Substitutions in a minibinder against a Calx-beta domain-containing protein

The target was a Calx-beta domain-containing protein from a Candidatus Rokubacteria bacterium.

Target sequence: MNDDVAGNVRFSNASYAVRVSAGTATITVTRSGGSAGGVTVSYATSDGTAVASVDYGATSGTLAFGPGVNSKTFTIPLLNNGGGNRTVTLTLSNPGGGAVLGSPSVAVLTIQPN

Starting binder sequence: MKYYYLLQIFFDSKYSDDNFSVFAILKTTKKKITKKEALKIAEKFIKYVKKKKPEEFEDYDPKNNHYNFNLFKLKKFSFKIDHFEIEIKN

Modelled complex:
Amino acid sequence: MNDDVAGNVRFSNASYAVRVSAGTATITVTRSGGSAGGVTVSYATSDGTAVASVDYGATSGTLAFGPGVNSKTFTIPLLNNGGGNRTVTLTLSNPGGGAVLGSPSVAVLTIQPN
Amino acid sequence: MKYYYLLQIFFDSKYSDDNFSVFAILKTTKKKITKKEALKIAEKFIKYVKKKKPEEFEDYDPKNNHYNFNLFKLKKFSFKIDHFEIEIKN
Repeated sequence: MNDDVAGNVRFSNASYAVRVSAGTATITVTRSGGSAGGVTVSYATSDGTAVASVDYGATSGTLAFGPGVNSKTFTIPLLNNGGGNRTVTLTLSNPGGGAVLGSPSVAVLTIQPN
Repeated sequence: MKYYYLLQIFFDSKYSDDNFSVFAILKTTKKKITKKEALKIAEKFIKYVKKKKPEEFEDYDPKNNHYNFNLFKLKKFSFKIDHFEIEIKN
């Protein structure tokens, strides 16, 4: 019975791709293996081959999942400054409310040229 | 010399998947913005957005919602998303 466990939080995919013309990348974080209580998780971007303030807006924050809430998104602003495919590393950390990190807890966003 | 920053405010609802971002381009003479200064700017911007787009906040309850903010300096100004423009004097 999943009401006894908070579950895990993870990215919906190990990789994401978005064209820079979309303006933002939407990243989904899912809760699974339990739904008891409220849980939180922190998210952050870091440079892969993409450079913050040049190719994308550095993004970090906290998502809160209330009881029974199993999916949330956050958005990363994209800057159209030319060039080819570029990557951003996405990381989940600091799970709270009894949750643990699931897999994947690190993912890659690829920003594709127009 | 003028500097441009992108401010993102991300509103997160605890009890639903309803979350959204609003963006502003900040124009300022400040070469650096401290975390404390960034928080004050974010708080003023949130008040402004609530007045300008009250319909976006009809279900907003601070007990059940929180926000994240991100502020970063722009090296090039090329931003396609709908945004507010703010000039910060001082």

All structures and binding effects described here were computed, and none was measured at the bench.

The first step was N70S, on the binder's third strand. N70 lay against target T59 and hydrogen bonded to target S60. The variant ranked level with its parent, the starting design, which stayed in place. Serine only grazed target A58, so the asparagine's contacts apparently counted for little.

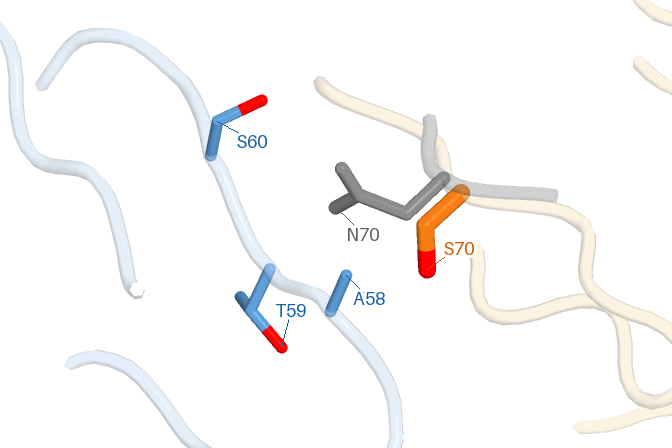
N70S beside target A58, T59 and S60, with the old side chain gray, the new one orange and target residues blue. Here and below, any dashes link polar atoms that lie close in one sampled model; only those that persist from model to model count as bonds in the text.

Next came S21N/N68A. S21, on the second strand, hydrogen bonded to target T75, while N68, on the third, touched target G61 and bonded to the T62 backbone. The pair was predicted to weaken binding and was dropped. N21 still bonded to T75, but A68 made no stable contact. Removing the amide at 68 was a plausible cause, though neither substitution was tested alone.

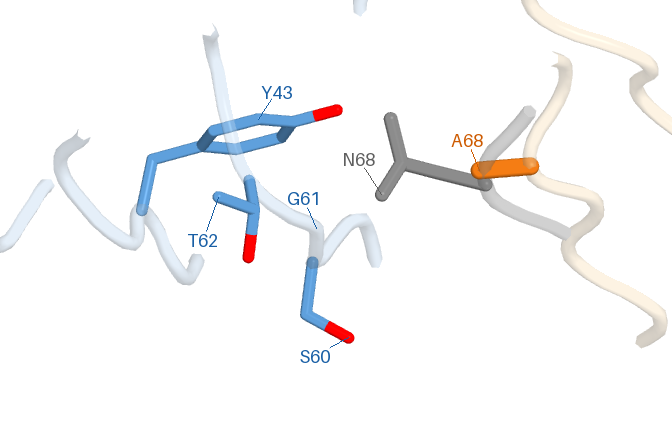
N68A near target S60, G61 and T62.

S78N/K80Y changed a binder loop. S78 hydrogen bonded to the backbone of target N80, and K80 just brushed target S21. This design ranked higher and became the parent. N78 added a backbone-to-backbone bond with target N80, while Y80 lay against target V20, S21 and N80 and hydrogen bonded to N80 and N114. The pair probably anchored the loop more firmly, but the credit could not be divided.

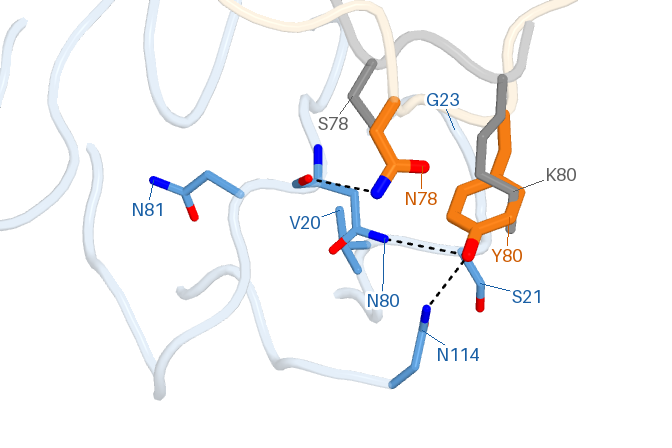
S78N/K80Y with target V20, S21, N80 and N114.

D17L replaced a loop aspartate that hardly reached target S71. Predicted binding was essentially unchanged, and the parent was retained. Leucine only skimmed target V69 and S71, probably too far out for its hydrophobicity to matter.

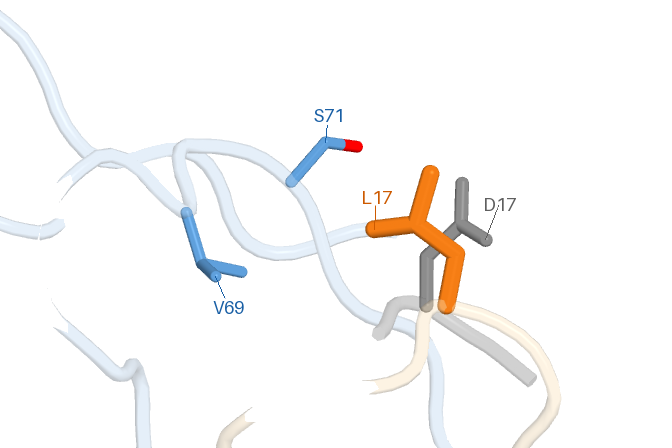
D17L near target V69 and S71.

In the first strand, F10Q replaced a ring that rested against target Y43, L63 and F74. It was predicted to strengthen binding and was carried forward. Glutamine kept the F74 contact and hydrogen bonded to target Y43 and the T75 backbone. Despite its hydrophobic neighbours, this site seemed to reward an amide able to pair with exposed backbone groups.

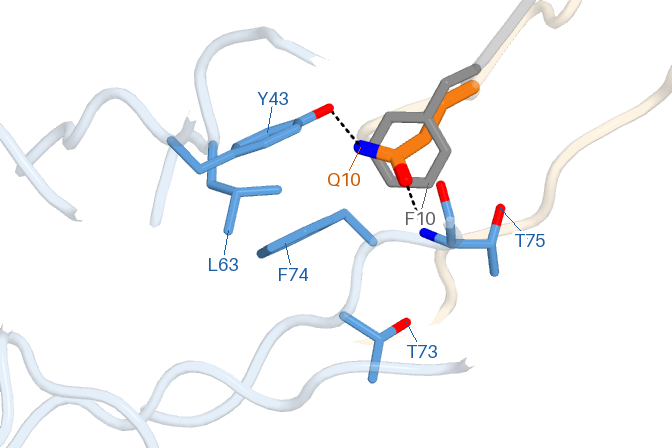
F10Q among target Y43, L63, F74 and T75.

F72K altered the third strand, where phenylalanine touched target S53, G57, P77 and L79. The variant ranked far lower and was discarded. It could not be placed reliably on the target, so there were no new contacts to read. A positive charge may have been costly beside this partly hydrophobic patch.

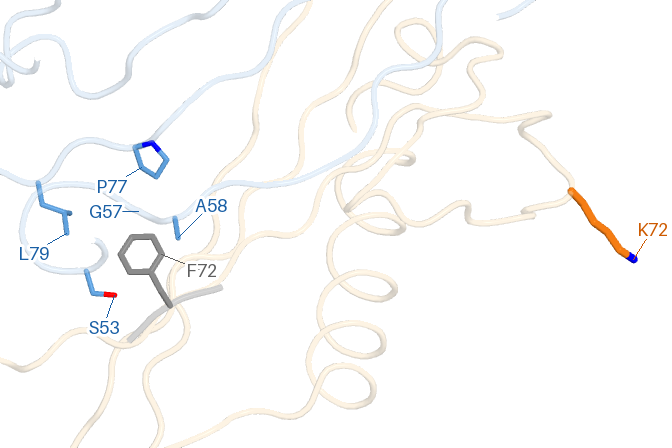
F72K overlaid on the parent's pose, with target S53, G57, P77 and L79.

N19Q lengthened a loop residue that hydrogen bonded to the backbone of target T73. The ranking hardly moved, so N19 stayed. Glutamine kept that bond, added one to the T73 side chain and touched target K72. Either amide apparently served, and the extra contacts brought no evident gain.

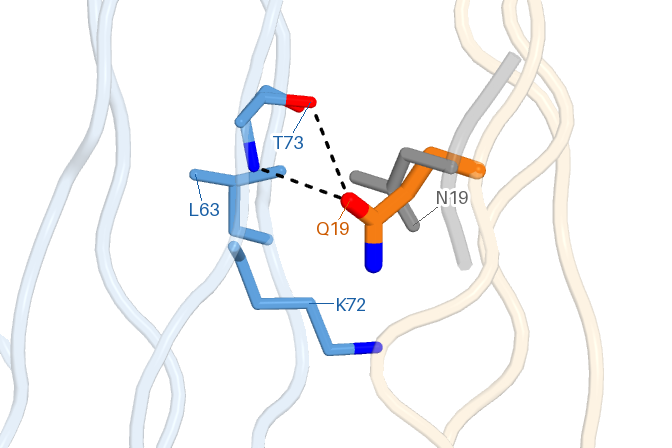
N19Q next to target K72 and T73.

The following step was H66Y, on the third strand, where histidine touched target T62 and bonded to its backbone. Tyrosine was predicted to strengthen binding and entered the parent. It lay across target L63 and A64 and hydrogen bonded to the A64 backbone. Binder Q10 also shifted, trading its bond to target Y43 for one to the T73 backbone. The larger ring likely covered this stretch of target strand better.

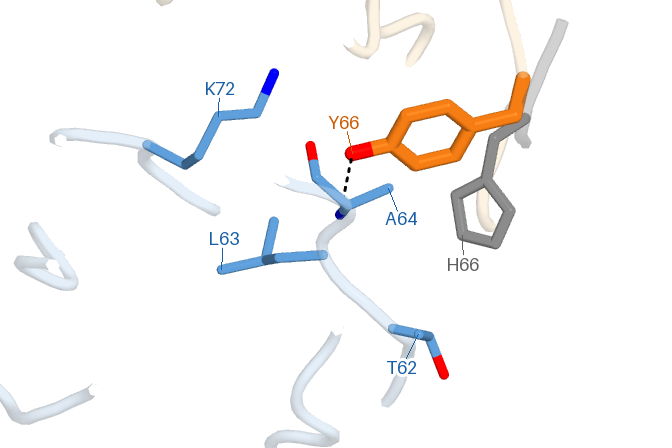
H66Y with target T62, L63 and A64.

Y66L then exchanged that ring, with its contacts to target L63 and A64, for a branched aliphatic group. It ranked lower, and Y66 remained. Leucine scarcely reached A64 and could not form a side-chain hydrogen bond. Hydrophobicity alone seemed insufficient without tyrosine's reach and polar tip.

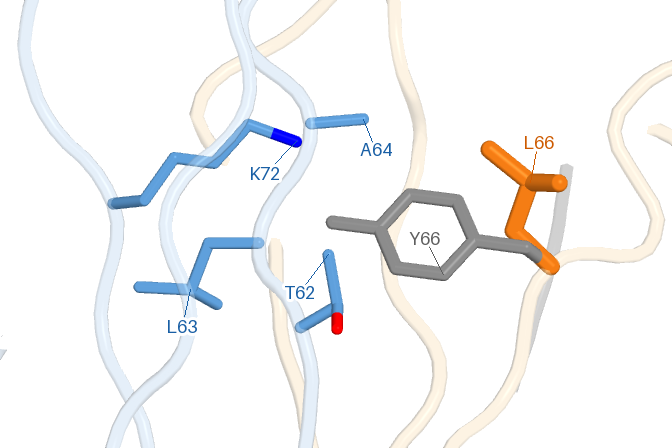
Y66L beside target L63 and A64.

K14E reversed the charge of a loop residue whose backbone bonded to that of target G66. The prediction was weaker binding, so lysine stayed. E14 kept the same backbone bond. Binder K73 lost its bond to target S53, far from the substitution, but the contacts offered no clear explanation.

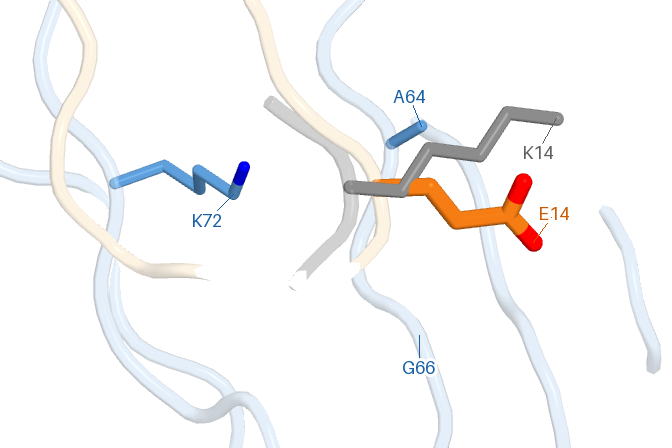
K14E near target A64, G66 and K72.

N68Q added a methylene to the asparagine that touched target G61 and bonded to the T62 backbone. This ranked below the parent and was set aside. Glutamine preserved both interactions and also rested on T62, so lost contacts were not the reason. The longer, more flexible chain may have fitted less comfortably between the strands.

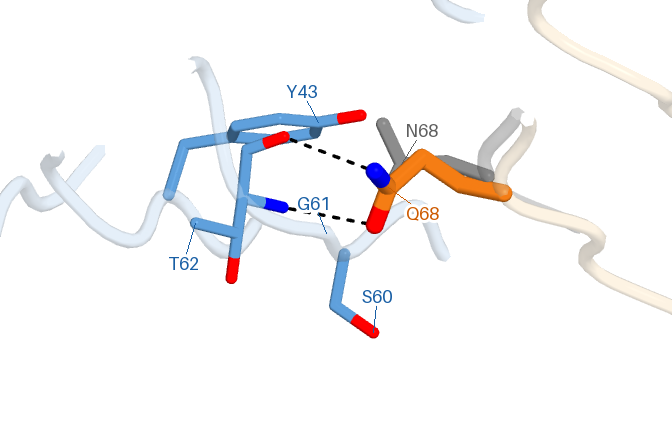
N68Q with target G61 and T62.

F72Q returned to the phenylalanine, now lying against target S53, G57 and P77. Predicted binding stayed about the same, and F72 was retained. Glutamine touched target G57 and A58 and hydrogen bonded to the A58 backbone, perhaps compensating for the ring. That suggested the earlier result with lysine came from its charge or shape more than from losing an aromatic group.

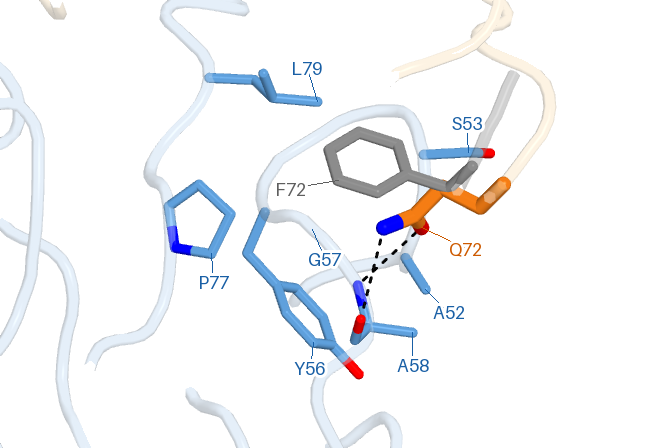
F72Q among target S53, G57, A58 and P77.

Q10R/N68Q changed two amides. Q10 touched target F74 and bonded to the T73 and T75 backbones, while N68 met target G61 and T62. Together they were predicted to weaken binding, and neither was kept. R10 held on to T73 and F74 but lost the T75 bond, and Q68 sat as it had before. Since N68Q ranked lower by itself, arginine's share was uncertain.

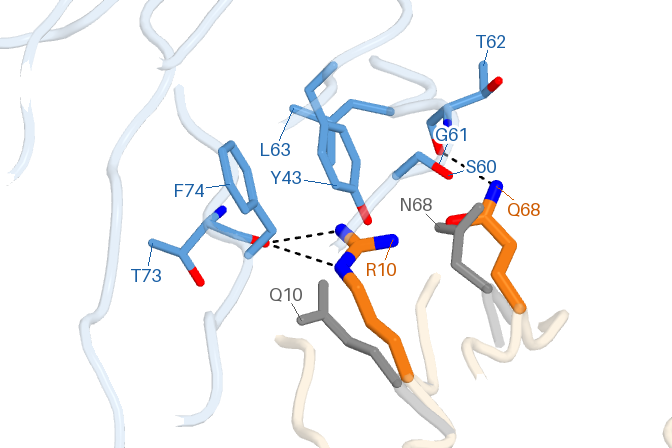
Q10R/N68Q with target G61, T62, T73 and F74.

With N68L, the residue contacting target G61 and the T62 backbone became nonpolar at a similar size. The design ranked lower, leaving the parent unchanged. Leucine touched target Y43 and G61 but could not make the T62 bond, and binder Q10 lost contact with target F74. Taken with alanine and glutamine, this suggested that the site needed both an amide and asparagine's short reach.

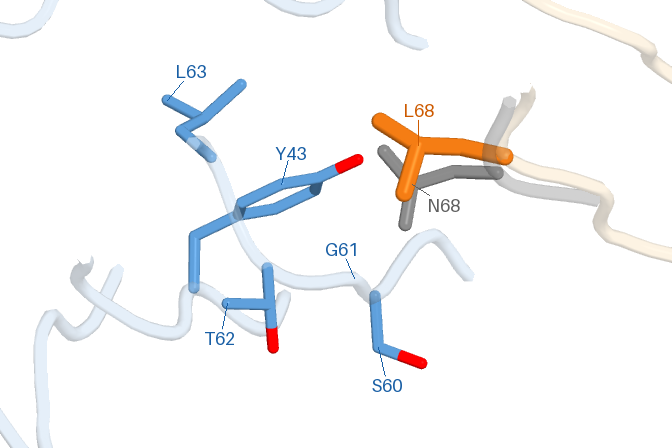
N68L near target Y43, G61 and T62.

K14R kept the positive charge on the residue paired through its backbone with target G66. It was predicted to weaken binding and was not adopted. The G66 bond survived, and binder K73 again let go of target S53. With both glutamate and arginine ranking lower, a simple charge preference could not explain this position.

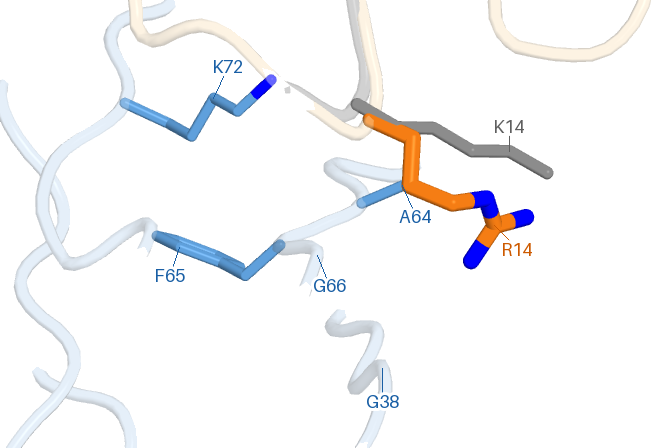
K14R beside target A64, G66 and K72.

K14Y put a ring at the same position, where lysine had offered only the backbone bond to target G66. It tied roughly with the parent, so K14 stayed. Tyrosine kept the bond and spread over target A64, F65, G66 and P67, while binder Y66 lost its bond to A64. Gains and losses may have cancelled. The bond from binder K73 to target S53 vanished here too, making it a poor explanation for the earlier results at 14.

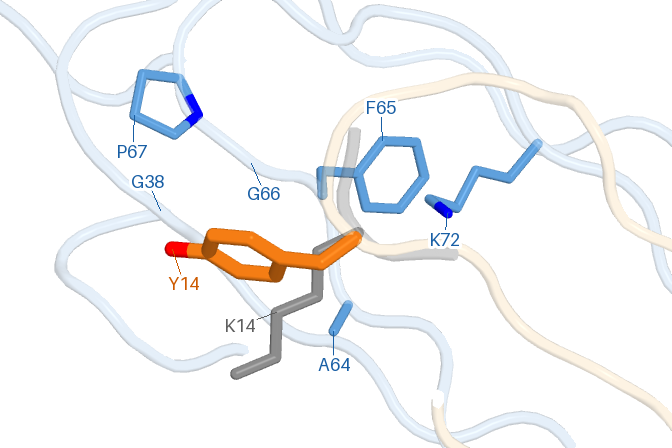
K14Y along target A64, F65, G66 and P67.

Q10R/K14E combined changes to the glutamine bridging target T73 and T75 and the lysine paired with target G66. The combination ranked lower and was dropped. R10 again lacked the T75 bond, while E14 kept its G66 bond and touched target A64. K14E alone had also ranked lower, so arginine's own effect remained unresolved.

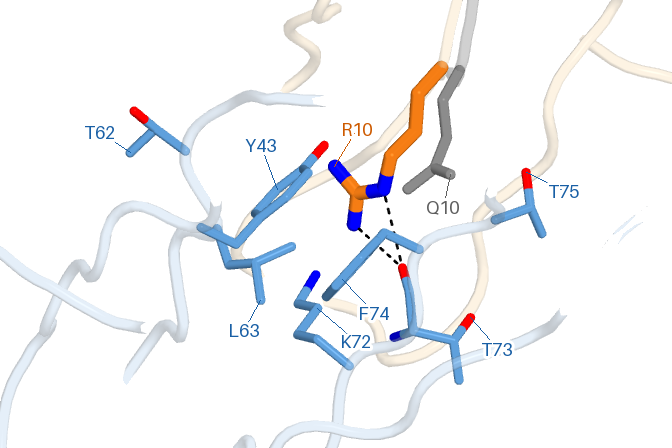
Q10R with target T73, F74 and T75.

Q8Y replaced a first-strand glutamine that bonded to the backbone of target T75. No real change in binding was predicted, and the parent stood. Tyrosine lay against target T59 and P77 and hydrogen bonded to T59 and the backbones of G57 and A58. These contacts may simply have made up for the lost T75 bond.

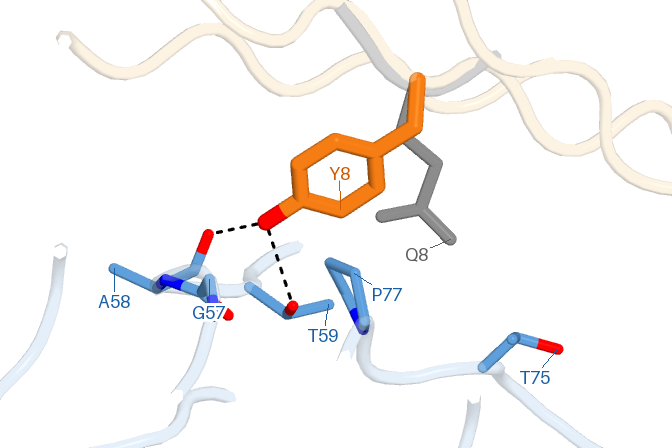
Q8Y near target G57, A58, T59 and P77.

Q8Y/F79N again replaced the glutamine bonded to target T75, along with a loop phenylalanine resting on target L79. This was predicted to weaken binding greatly and was discarded. Y8 now met target T75 and P77, and N79 had no lasting contact. Binder N78 lost its backbone pairing with target N80, and binder Y80 came away from target V20 and S21. As Q8Y alone was neutral, F79N was the likely cause, perhaps because the ring had held the loop in place.

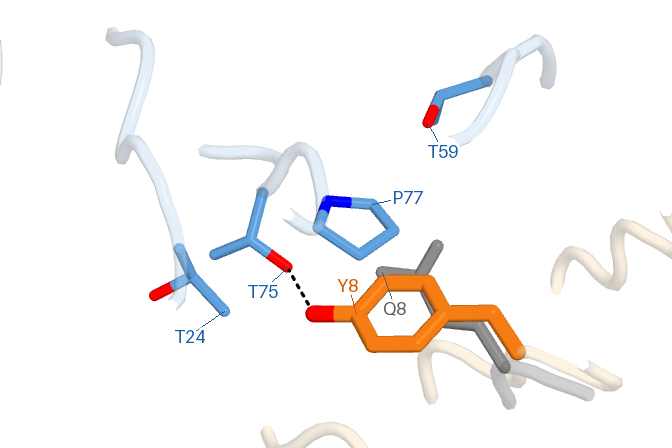
Q8Y, in the Q8Y/F79N variant, with target T75 and P77.

The best design was the parent reached with H66Y, carrying F10Q/H66Y/S78N/K80Y. It ranked far higher than the starting design, and its interface was predicted with confidence.

Final binder sequence: MKYYYLLQIQFDSKYSDDNFSVFAILKTTKKKITKKEALKIAEKFIKYVKKKKPEEFEDYDPKNNYYNFNLFKLKKFNFYIDHFEIEIKN

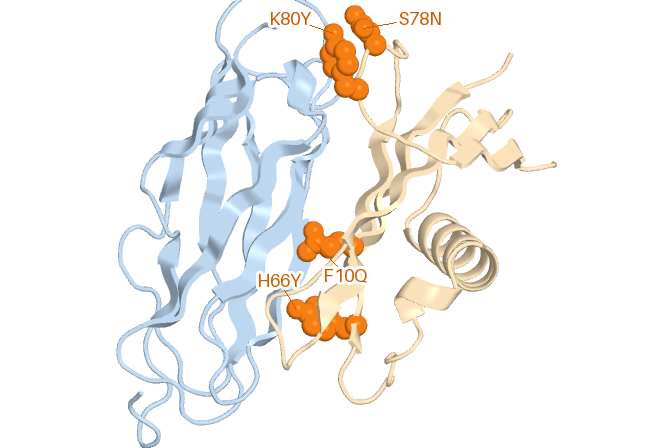
The final complex, with the target pale blue, the binder pale orange and the changed side chains as orange spheres.

Overall, the predictions favored a binder that hydrogen bonded to the target's exposed strand backbones and placed rings on its small hydrophobic patches. They favored glutamine at binder position 10 for target T73 to T75, asparagine at 68 for target G61 and T62, and tyrosine at 66 for target L63 and A64. In the loop, they favored phenylalanine at 79 against target L79, flanked by N78 and Y80 facing target V20, S21 and N80. Binder L6, F23 and I81 around target P77, and the salt bridge from binder D12 to target K72, persisted but were never varied.

Binder positions 8, 17, 19 and 70 each tolerated the replacement tried, and 72 accepted phenylalanine or glutamine. The predictions argued against lysine at 72, leucine at 66, glutamine or leucine at 68, glutamate or arginine at 14, and probably a small polar residue at 79. Extra contacts alone often left the ranking no higher.